Engineer: The target is the human adapter protein SH3BGRL: VIRVYIASSSGSTAIKKKQQDVLGFLEANKIGFEEKDIAANEENRKWMRENVPENSRPATGYPLPPQIFNESQYRGDYDAFFEARENNAVYAFLGLTAPPGSKEAEVQAKQQA

The starting binder is an antibody Fv: VH: EVQLVESGAEVKKPGSSVKVSCKASGGPFSNYAISWVRQAPGQGPEWMGSIMPIVGITKYAPKFQGRVTITADDFAGTVYMELSSLRSEDTAMYYCAKDSSFWYEFDYWGKGTTVTVSS VL: QSVLTQPPSVSAAPGQKVTISCSGSSSNIGDDYVSWYQQLPGTAPKLLIYDNNRRPSGIPDRFSGSKSGTSATLGITGLQTGDEANYYCGTEDRSLSAYEVFGGGTKLTVL

Here is the predicted structure of the unmutated complex.
Amino acid sequence: VIRVYIASSSGSTAIKKKQQDVLGFLEANKIGFEEKDIAANEENRKWMRENVPENSRPATGYPLPPQIFNESQYRGDYDAFFEARENNAVYAFLGLTAPPGSKEAEVQAKQQA
Amino acid sequence: EVQLVESGAEVKKPGSSVKVSCKASGGPFSNYAISWVRQAPGQGPEWMGSIMPIVGITKYAPKFQGRVTITADDFAGTVYMELSSLRSEDTAMYYCAKDSSFWYEFDYWGKGTTVTVSS
Amino acid sequence: QSVLTQPPSVSAAPGQKVTISCSGSSSNIGDDYVSWYQQLPGTAPKLLIYDNNRRPSGIPDRFSGSKSGTSATLGITGLQTGDEANYYCGTEDRSLSAYEVFGGGTKLTVL
Repeated sequence: VIRVYIASSSGSTAIKKKQQDVLGFLEANKIGFEEKDIAANEENRKWMRENVPENSRPATGYPLPPQIFNESQYRGDYDAFFEARENNAVYAFLGLTAPPGSKEAEVQAKQQA
Repeated sequence: EVQLVESGAEVKKPGSSVKVSCKASGGPFSNYAISWVRQAPGQGPEWMGSIMPIVGITKYAPKFQGRVTITADDFAGTVYMELSSLRSEDTAMYYCAKDSSFWYEFDYWGKGTTVTVSS
Repeated sequence: QSVLTQPPSVSAAPGQKVTISCSGSSSNIGDDYVSWYQQLPGTAPKLLIYDNNRRPSGIPDRFSGSKSGTSATLGITGLQTGDEANYYCGTEDRSLSAYEVFGGGTKLTVL
């Protein structure tokens, strides 16, 4: 299952929009996911802090939501998601198989040819 | 680069409250926490609590739970700490400090401000 | 219990090596990362070591940190008179809820 770590109480309009973009995309494409709220749940915050890979952490400060996992496997942050979406590679980014007939499946078939 | 400036020294009576501010340079808060740490004369530092404004998280040390309130004004770049029901043992230097990670690392400290509680 | 214990003082001559210990428990040092702070007289604390053994930019490599079990150690080699200060360890304690704790400090005298 896809797990998206978010901060429901974030004071940042930019973070709220990024979270909404990710969750909205998953919902619109009927991709099953769980929200893990780091503001309401200290265990979620600790887990996110410990499980974002060291090379994906900022030089200073803490990794910012949204952070995207498939089960416990780290997939990326908003920028990685955005780039995957721009390249019709979101299912691959999430570690999922693109649905037959989707734009991403069509792009993958062309690249394999 | 962040600089932290605490408000001026305070002299208070027992039973009253004090509210200290900490202004962070560089505009609105980003991806770091601001903590309040105090140090009584001749003693080690004592963490009081932290606020992580961008994600909306505030934490307090168990010893100060119920007496301390930490808030932030994102546009002003200012964090406030209010300590109530003051006693003489609350006399200390109060610092605000930046934690630029979740790993409990206070990589920049303000110069501190003195709160003196006496009758 | 959740108190971090440091020796009250240590001393050594210039050019020598000194270590400063920090003893805790499984609910703090044993389970979390340790940082070290230097406090020169009349100044705020300054971060020397984070993540048990890493140095912030500007901290010379003669300062080192290590951790084993429920204890942490700050090592200082090539002692200089300017190293004379109080040194504090810090870490998160999780015995009640997650909160920061510091040691009582160690005064380093350089003779």

Which site are we looking at?

Analyst: It combines a helical stretch carrying Glu42, Arg45, Lys46 and Arg49 with loops around Ser9, Ile38 and Tyr62. Binder residues are marked HC or LC for heavy or light chain, unmarked residues are the target's, and numbering is sequential along each chain. Every structure and binding outcome here is a computed prediction, not a measurement.

Engineer: The starting design has no reliably modelled placement, so the contacts of HC Ser100 in CDR-H3 are unknown. Is HC Ser100Asn predicted to strengthen or weaken binding?

Analyst: Neither; predicted binding stays about the same. The placement remains uncertain, and the start remains the parent sequence.

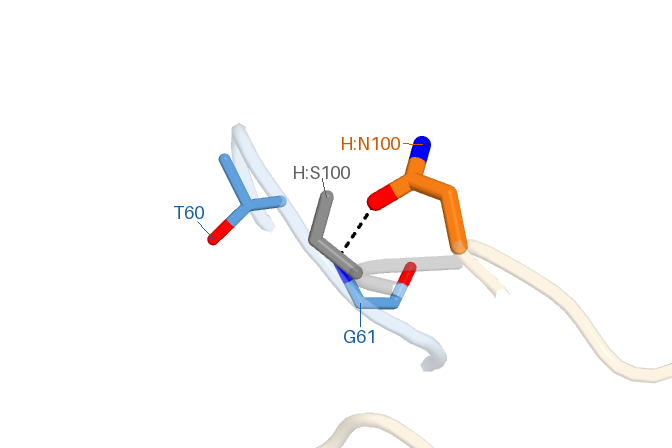
HC Ser100Asn is shown near Thr60 and Gly61, with the old side chain gray, the new one orange and target residues blue. Only one of the repeated predictions is pictured each time, with dashes for its possible hydrogen bonds; the text follows the consensus of the predictions, so the two can differ.

Engineer: HC Gly56 in CDR-H2 likewise has no known contacts. Does HC Gly56Thr make this a weaker binder?

Analyst: Not weaker, just equivalent in the prediction. The threonine hydrogen-bonds to the Gly11 backbone, and its own backbone bonds to Ser9. These contacts bring no clear benefit, so the mutation is left out.

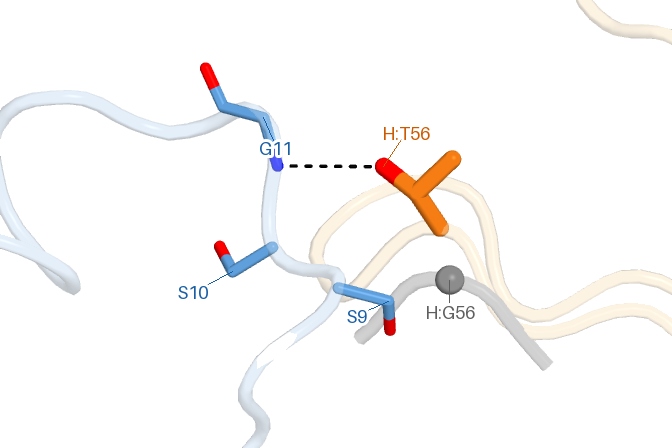
HC Gly56Thr is shown with Ser9, Ser10 and Gly11.

Engineer: LC Glu92 in CDR-L3 can't be placed against the target either. Say what LC Glu92Phe does to the interaction.

Analyst: It tightens the predicted interaction greatly, and this candidate becomes the parent sequence. The complex now has a defined arrangement, with the phenylalanine resting against Glu42. The mutation probably removes repulsion between acidic side chains while supplying a ring that can cover the nonpolar stem of Glu42.

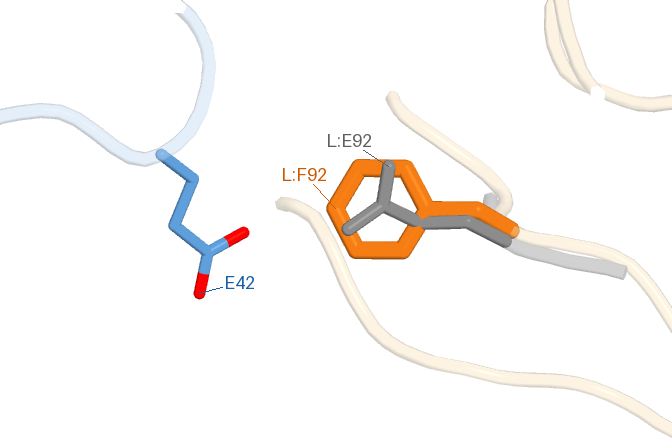
LC Glu92Phe is shown beside Glu42, with the old binder superimposed on the new pose.

Engineer: In the same loop, LC Ala98 makes no lasting contact with the target. Is LC Ala98Arg a gain-of-affinity mutation?

Analyst: No, it sharply reduces predicted affinity, so alanine stays. The arginine forms a salt bridge with Glu42, but the heavy chain's contacts shift. Some appear, while HC Met52 leaves Arg45 and hydrogen bonds from HC Asn31 to Thr60 and HC Val55 to Ser10 disappear. The new charge pair may cost more elsewhere than it returns.

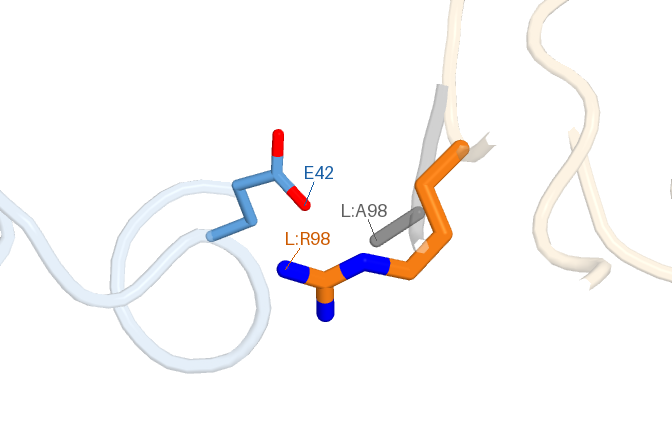
LC Ala98Arg is shown with Glu42.

Engineer: HC Val55 in CDR-H2 sits against Ala7 and Pro65, and its backbone hydrogen-bonds to Ser9 and Ser10. Is HC Val55Lys predicted to strengthen or weaken binding?

Analyst: It is predicted to weaken it severely, and the parent sequence stands. The binder no longer has a dependable placement. A long, charged side chain probably fits poorly on this nonpolar patch.

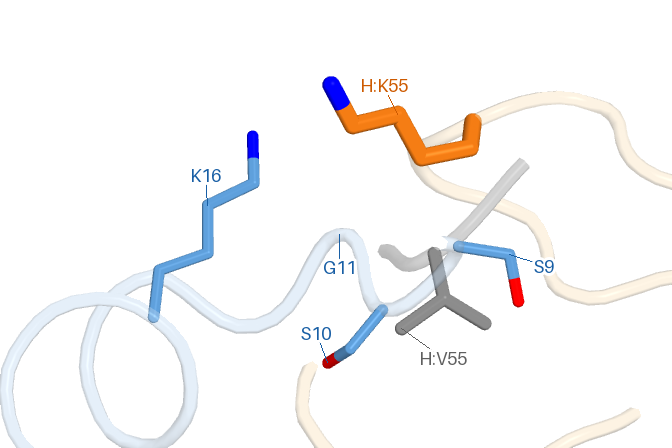
HC Val55Lys is shown with Ser9, Ser10, Gly11 and Lys16, with the old binder superimposed on the new pose.

Engineer: Take that same valine against Ala7 and Pro65. Does HC Val55Asn make this a weaker binder?

Analyst: Yes, a far weaker one by prediction, so it is dropped. The placement again becomes uncertain. Asparagine is uncharged and close to valine in size, which suggests that polarity is the trouble.

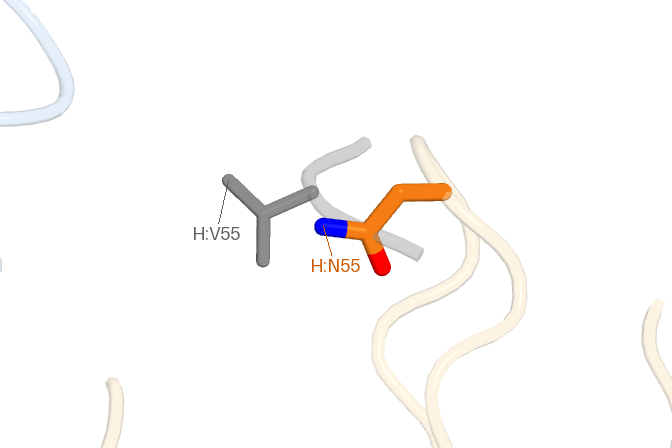
HC Val55Asn is shown with the old binder superimposed on the new pose and no target residue near enough to draw.

Engineer: Starting again from the valine on Ala7 and Pro65, say what HC Val55Leu does to the interaction.

Analyst: It tightens the modelled interaction and joins the parent sequence. Leucine keeps Pro65 and the backbone bond to Ser9, and it reaches Ile38. The Ala7 and Ser10 contacts lapse, as do those of HC Ile57 with Ile38 and HC Asn31 with Thr60. A larger side chain that stays nonpolar seems to fill this patch better.

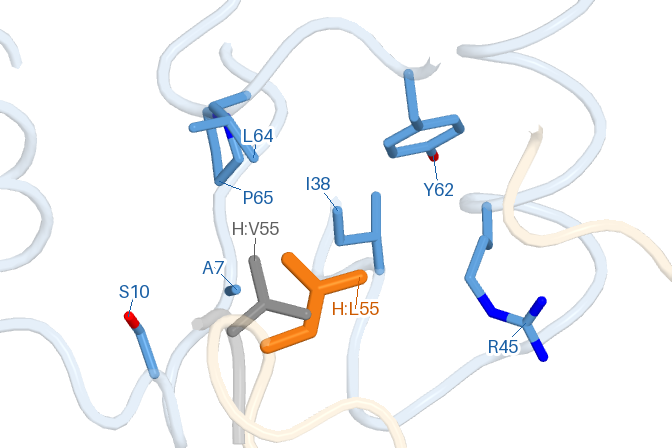
HC Val55Leu is shown among Ala7, Ser10, Ile38, Tyr62 and Pro65.

Engineer: HC Phe102 in CDR-H3 lies against Tyr62, and its backbone hydrogen-bonds to Arg45. Is HC Phe102Ala a gain-of-affinity mutation?

Analyst: No, predicted affinity is essentially unchanged, and the parent sequence stays. Alanine preserves both contacts. HC Asn31 and HC Met52 gain contacts around Tyr62, while HC Ile54 and HC Leu55 lose some packing. The ring appears dispensable.

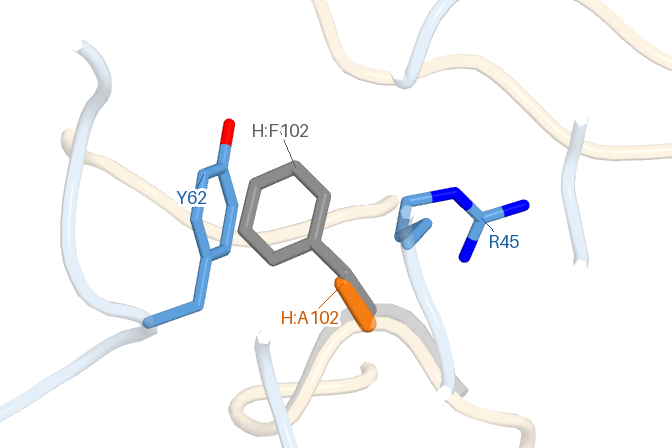
HC Phe102Ala is shown with Arg45 and Tyr62.

Engineer: So the phenylalanine remains, contacting Tyr62 and Arg45. Is HC Phe102Val predicted to strengthen or weaken binding?

Analyst: It is predicted to weaken it greatly, and it is set aside. Valine touches Arg49 instead, and the backbone bond to Arg45 is gone. HC Asn31 gains contacts, but HC Met52, HC Leu55 and HC Trp103 lose some. Valine branches right next to the backbone, which may hinder the loop shape that reaches Arg45.

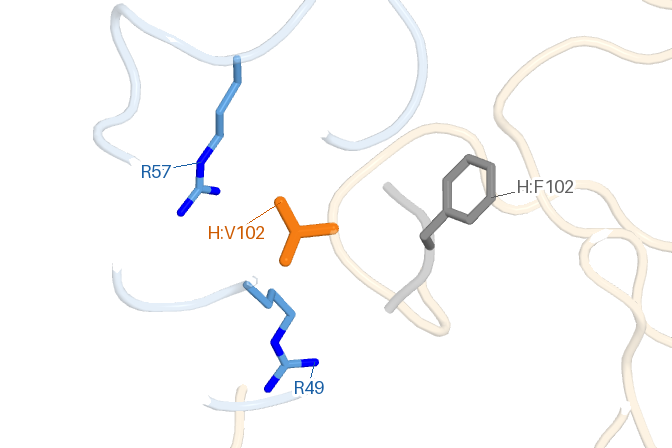
HC Phe102Val is shown with Arg49 and Arg57, with the old binder superimposed on the new pose.

Engineer: HC Ile57 in CDR-H2 rests on Ala39 and Arg45. Does HC Ile57Leu make this a weaker binder?

Analyst: Yes, it is expected to bind more weakly, so isoleucine is kept. Leucine only grazes those residues. HC Leu55 shifts onto them and off Pro65, and HC Gly56 loses its backbone bond to Ser9. Since the side chains are isomers, shape is the likely cause.

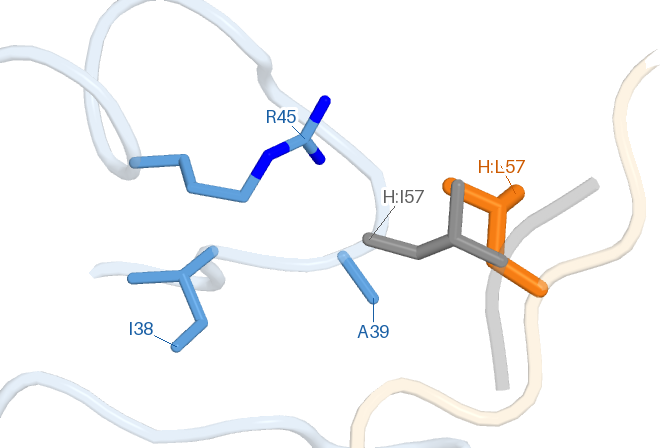
HC Ile57Leu is shown with Ile38, Ala39 and Arg45.

Engineer: Return to HC Phe102, with its ring on Tyr62 and its backbone bonded to Arg45. Say what HC Phe102Gly does to the interaction.

Analyst: It tightens the predicted interaction and is carried into the parent sequence. Glycine gives up the Tyr62 packing but keeps the Arg45 bond, and HC Asn31 now engages Thr60, Gly61 and Tyr62. The valine candidate gains those contacts too, so they can't be the whole explanation. Glycine's flexibility may let them coexist with the Arg45 bond under less strain.

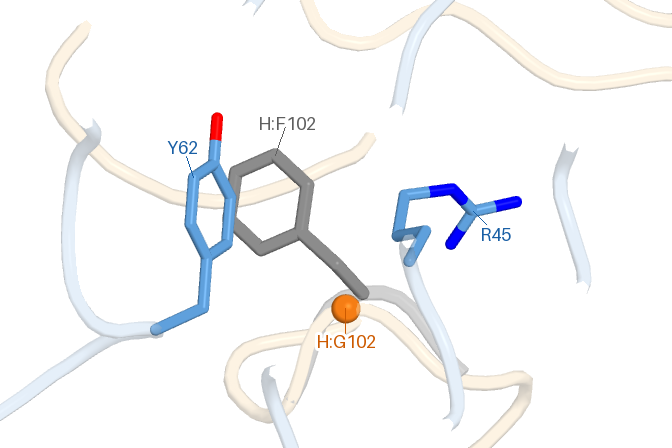
HC Phe102Gly is shown with Arg45 and Tyr62.

Engineer: LC Asp32 in CDR-L1 forms a salt bridge with Lys46. Is LC Asp32Trp a gain-of-affinity mutation?

Analyst: No, computed affinity falls steeply, and aspartate stays. Tryptophan lies against Lys46 but cannot pair with its charge. Some contacts form elsewhere, while the heavy chain loses others with Ala7, Ile15 and Thr60. The added packing apparently cannot repay those losses and the missing salt bridge.

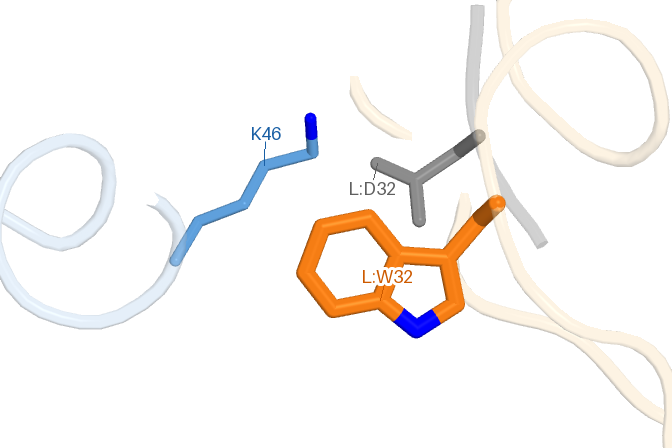
LC Asp32Trp is shown with Lys46.

Engineer: HC Tyr104 in CDR-H3 only brushes Glu42 and Arg45. Is HC Tyr104Leu predicted to strengthen or weaken binding?

Analyst: Neither; predicted binding holds about level, and the parent sequence is unchanged. Leucine has no persistent partner on the target. The light chain gains packing, while the heavy chain loses some at Glu42, along with the salt bridge from HC Glu105 to Arg49. These changes may roughly cancel.

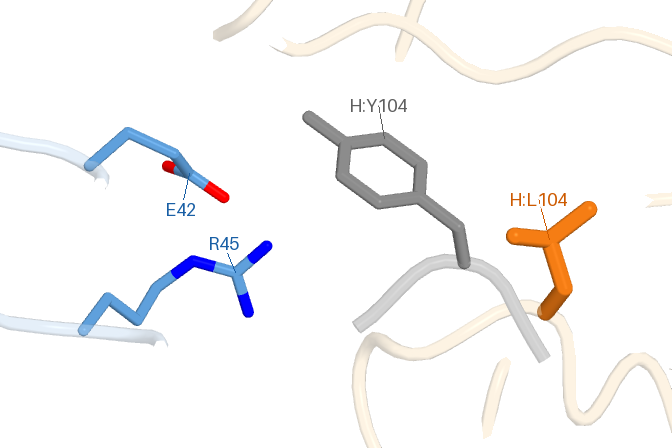
HC Tyr104Leu is shown with Glu42 and Arg45.

Engineer: HC Met52 in CDR-H2 nestles against Arg45 and Tyr62. Does HC Met52Tyr make this a weaker binder?

Analyst: Not weaker, just about equivalent as modelled, so methionine remains. Tyrosine keeps both contacts and adds a hydrogen bond to Arg45. HC Ile54 and HC Leu55 gain packing, but HC Lys59 and LC Phe92 lose theirs against Glu42, plausibly offsetting the gains.

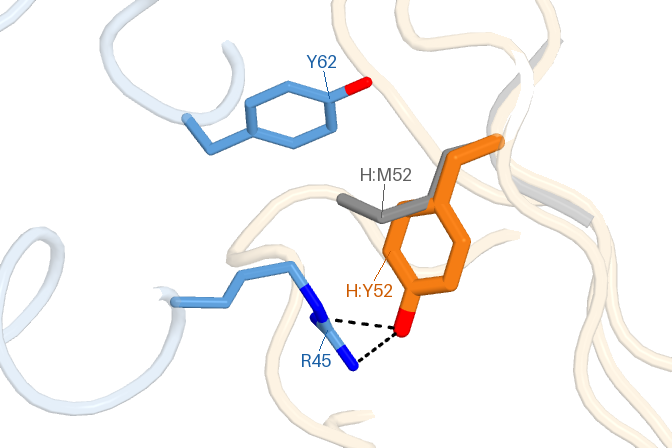
HC Met52Tyr is shown with Arg45 and Tyr62.

Engineer: Which candidate comes out best overall?

Analyst: The one carrying HC Val55Leu/Phe102Gly and LC Glu92Phe. It is predicted to bind far better than the start, with a confidently modelled interface. Its sequence is: VH: EVQLVESGAEVKKPGSSVKVSCKASGGPFSNYAISWVRQAPGQGPEWMGSIMPILGITKYAPKFQGRVTITADDFAGTVYMELSSLRSEDTAMYYCAKDSSGWYEFDYWGKGTTVTVSS VL: QSVLTQPPSVSAAPGQKVTISCSGSSSNIGDDYVSWYQQLPGTAPKLLIYDNNRRPSGIPDRFSGSKSGTSATLGITGLQTGDEANYYCGTFDRSLSAYEVFGGGTKLTVL

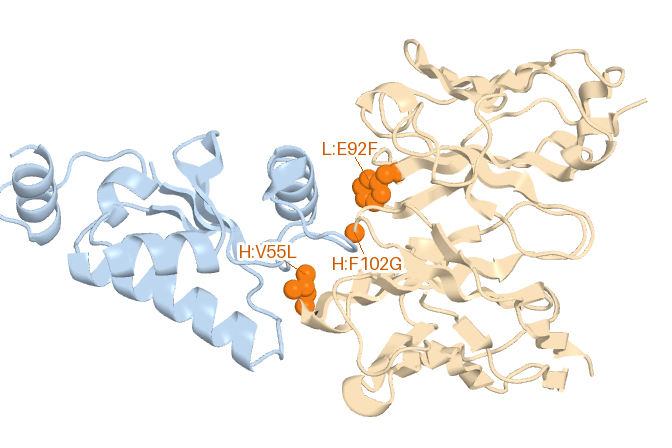
The whole final complex is shown with the target pale blue, the binder pale orange and side chains that differ from the start as orange spheres.

Engineer: What does this target want from a binder?

Analyst: In CDR-H2, the predictions favor well-fitted nonpolar side chains: leucine at HC 55, which ends up against Ala7, Tyr62 and Pro65, and isoleucine at HC 57, against Ile38 and Ala39. HC 52 accepts methionine or tyrosine. At HC 102 they favor glycine, with its backbone bonded to Arg45. In the final model, HC Trp103 lies along the helix and HC Asn31 holds the Tyr62 loop, though no candidate varies either.

Along the helix, they favor phenylalanine at LC 92 beside Glu42 and aspartate at LC 32 opposite Lys46. Modelled salt bridges, also untested, link HC Lys59 to Glu42, LC Arg94 to Glu43, LC Arg54 to Glu54, and both HC Glu105 and LC Asp51 to Arg49.

They disfavor polar or charged residues at HC 55, leucine at HC 57, valine at HC 102, glutamate at LC 92, tryptophan at LC 32 and arginine at LC 98. An added hydrogen bond or salt bridge has to be weighed against what it displaces elsewhere.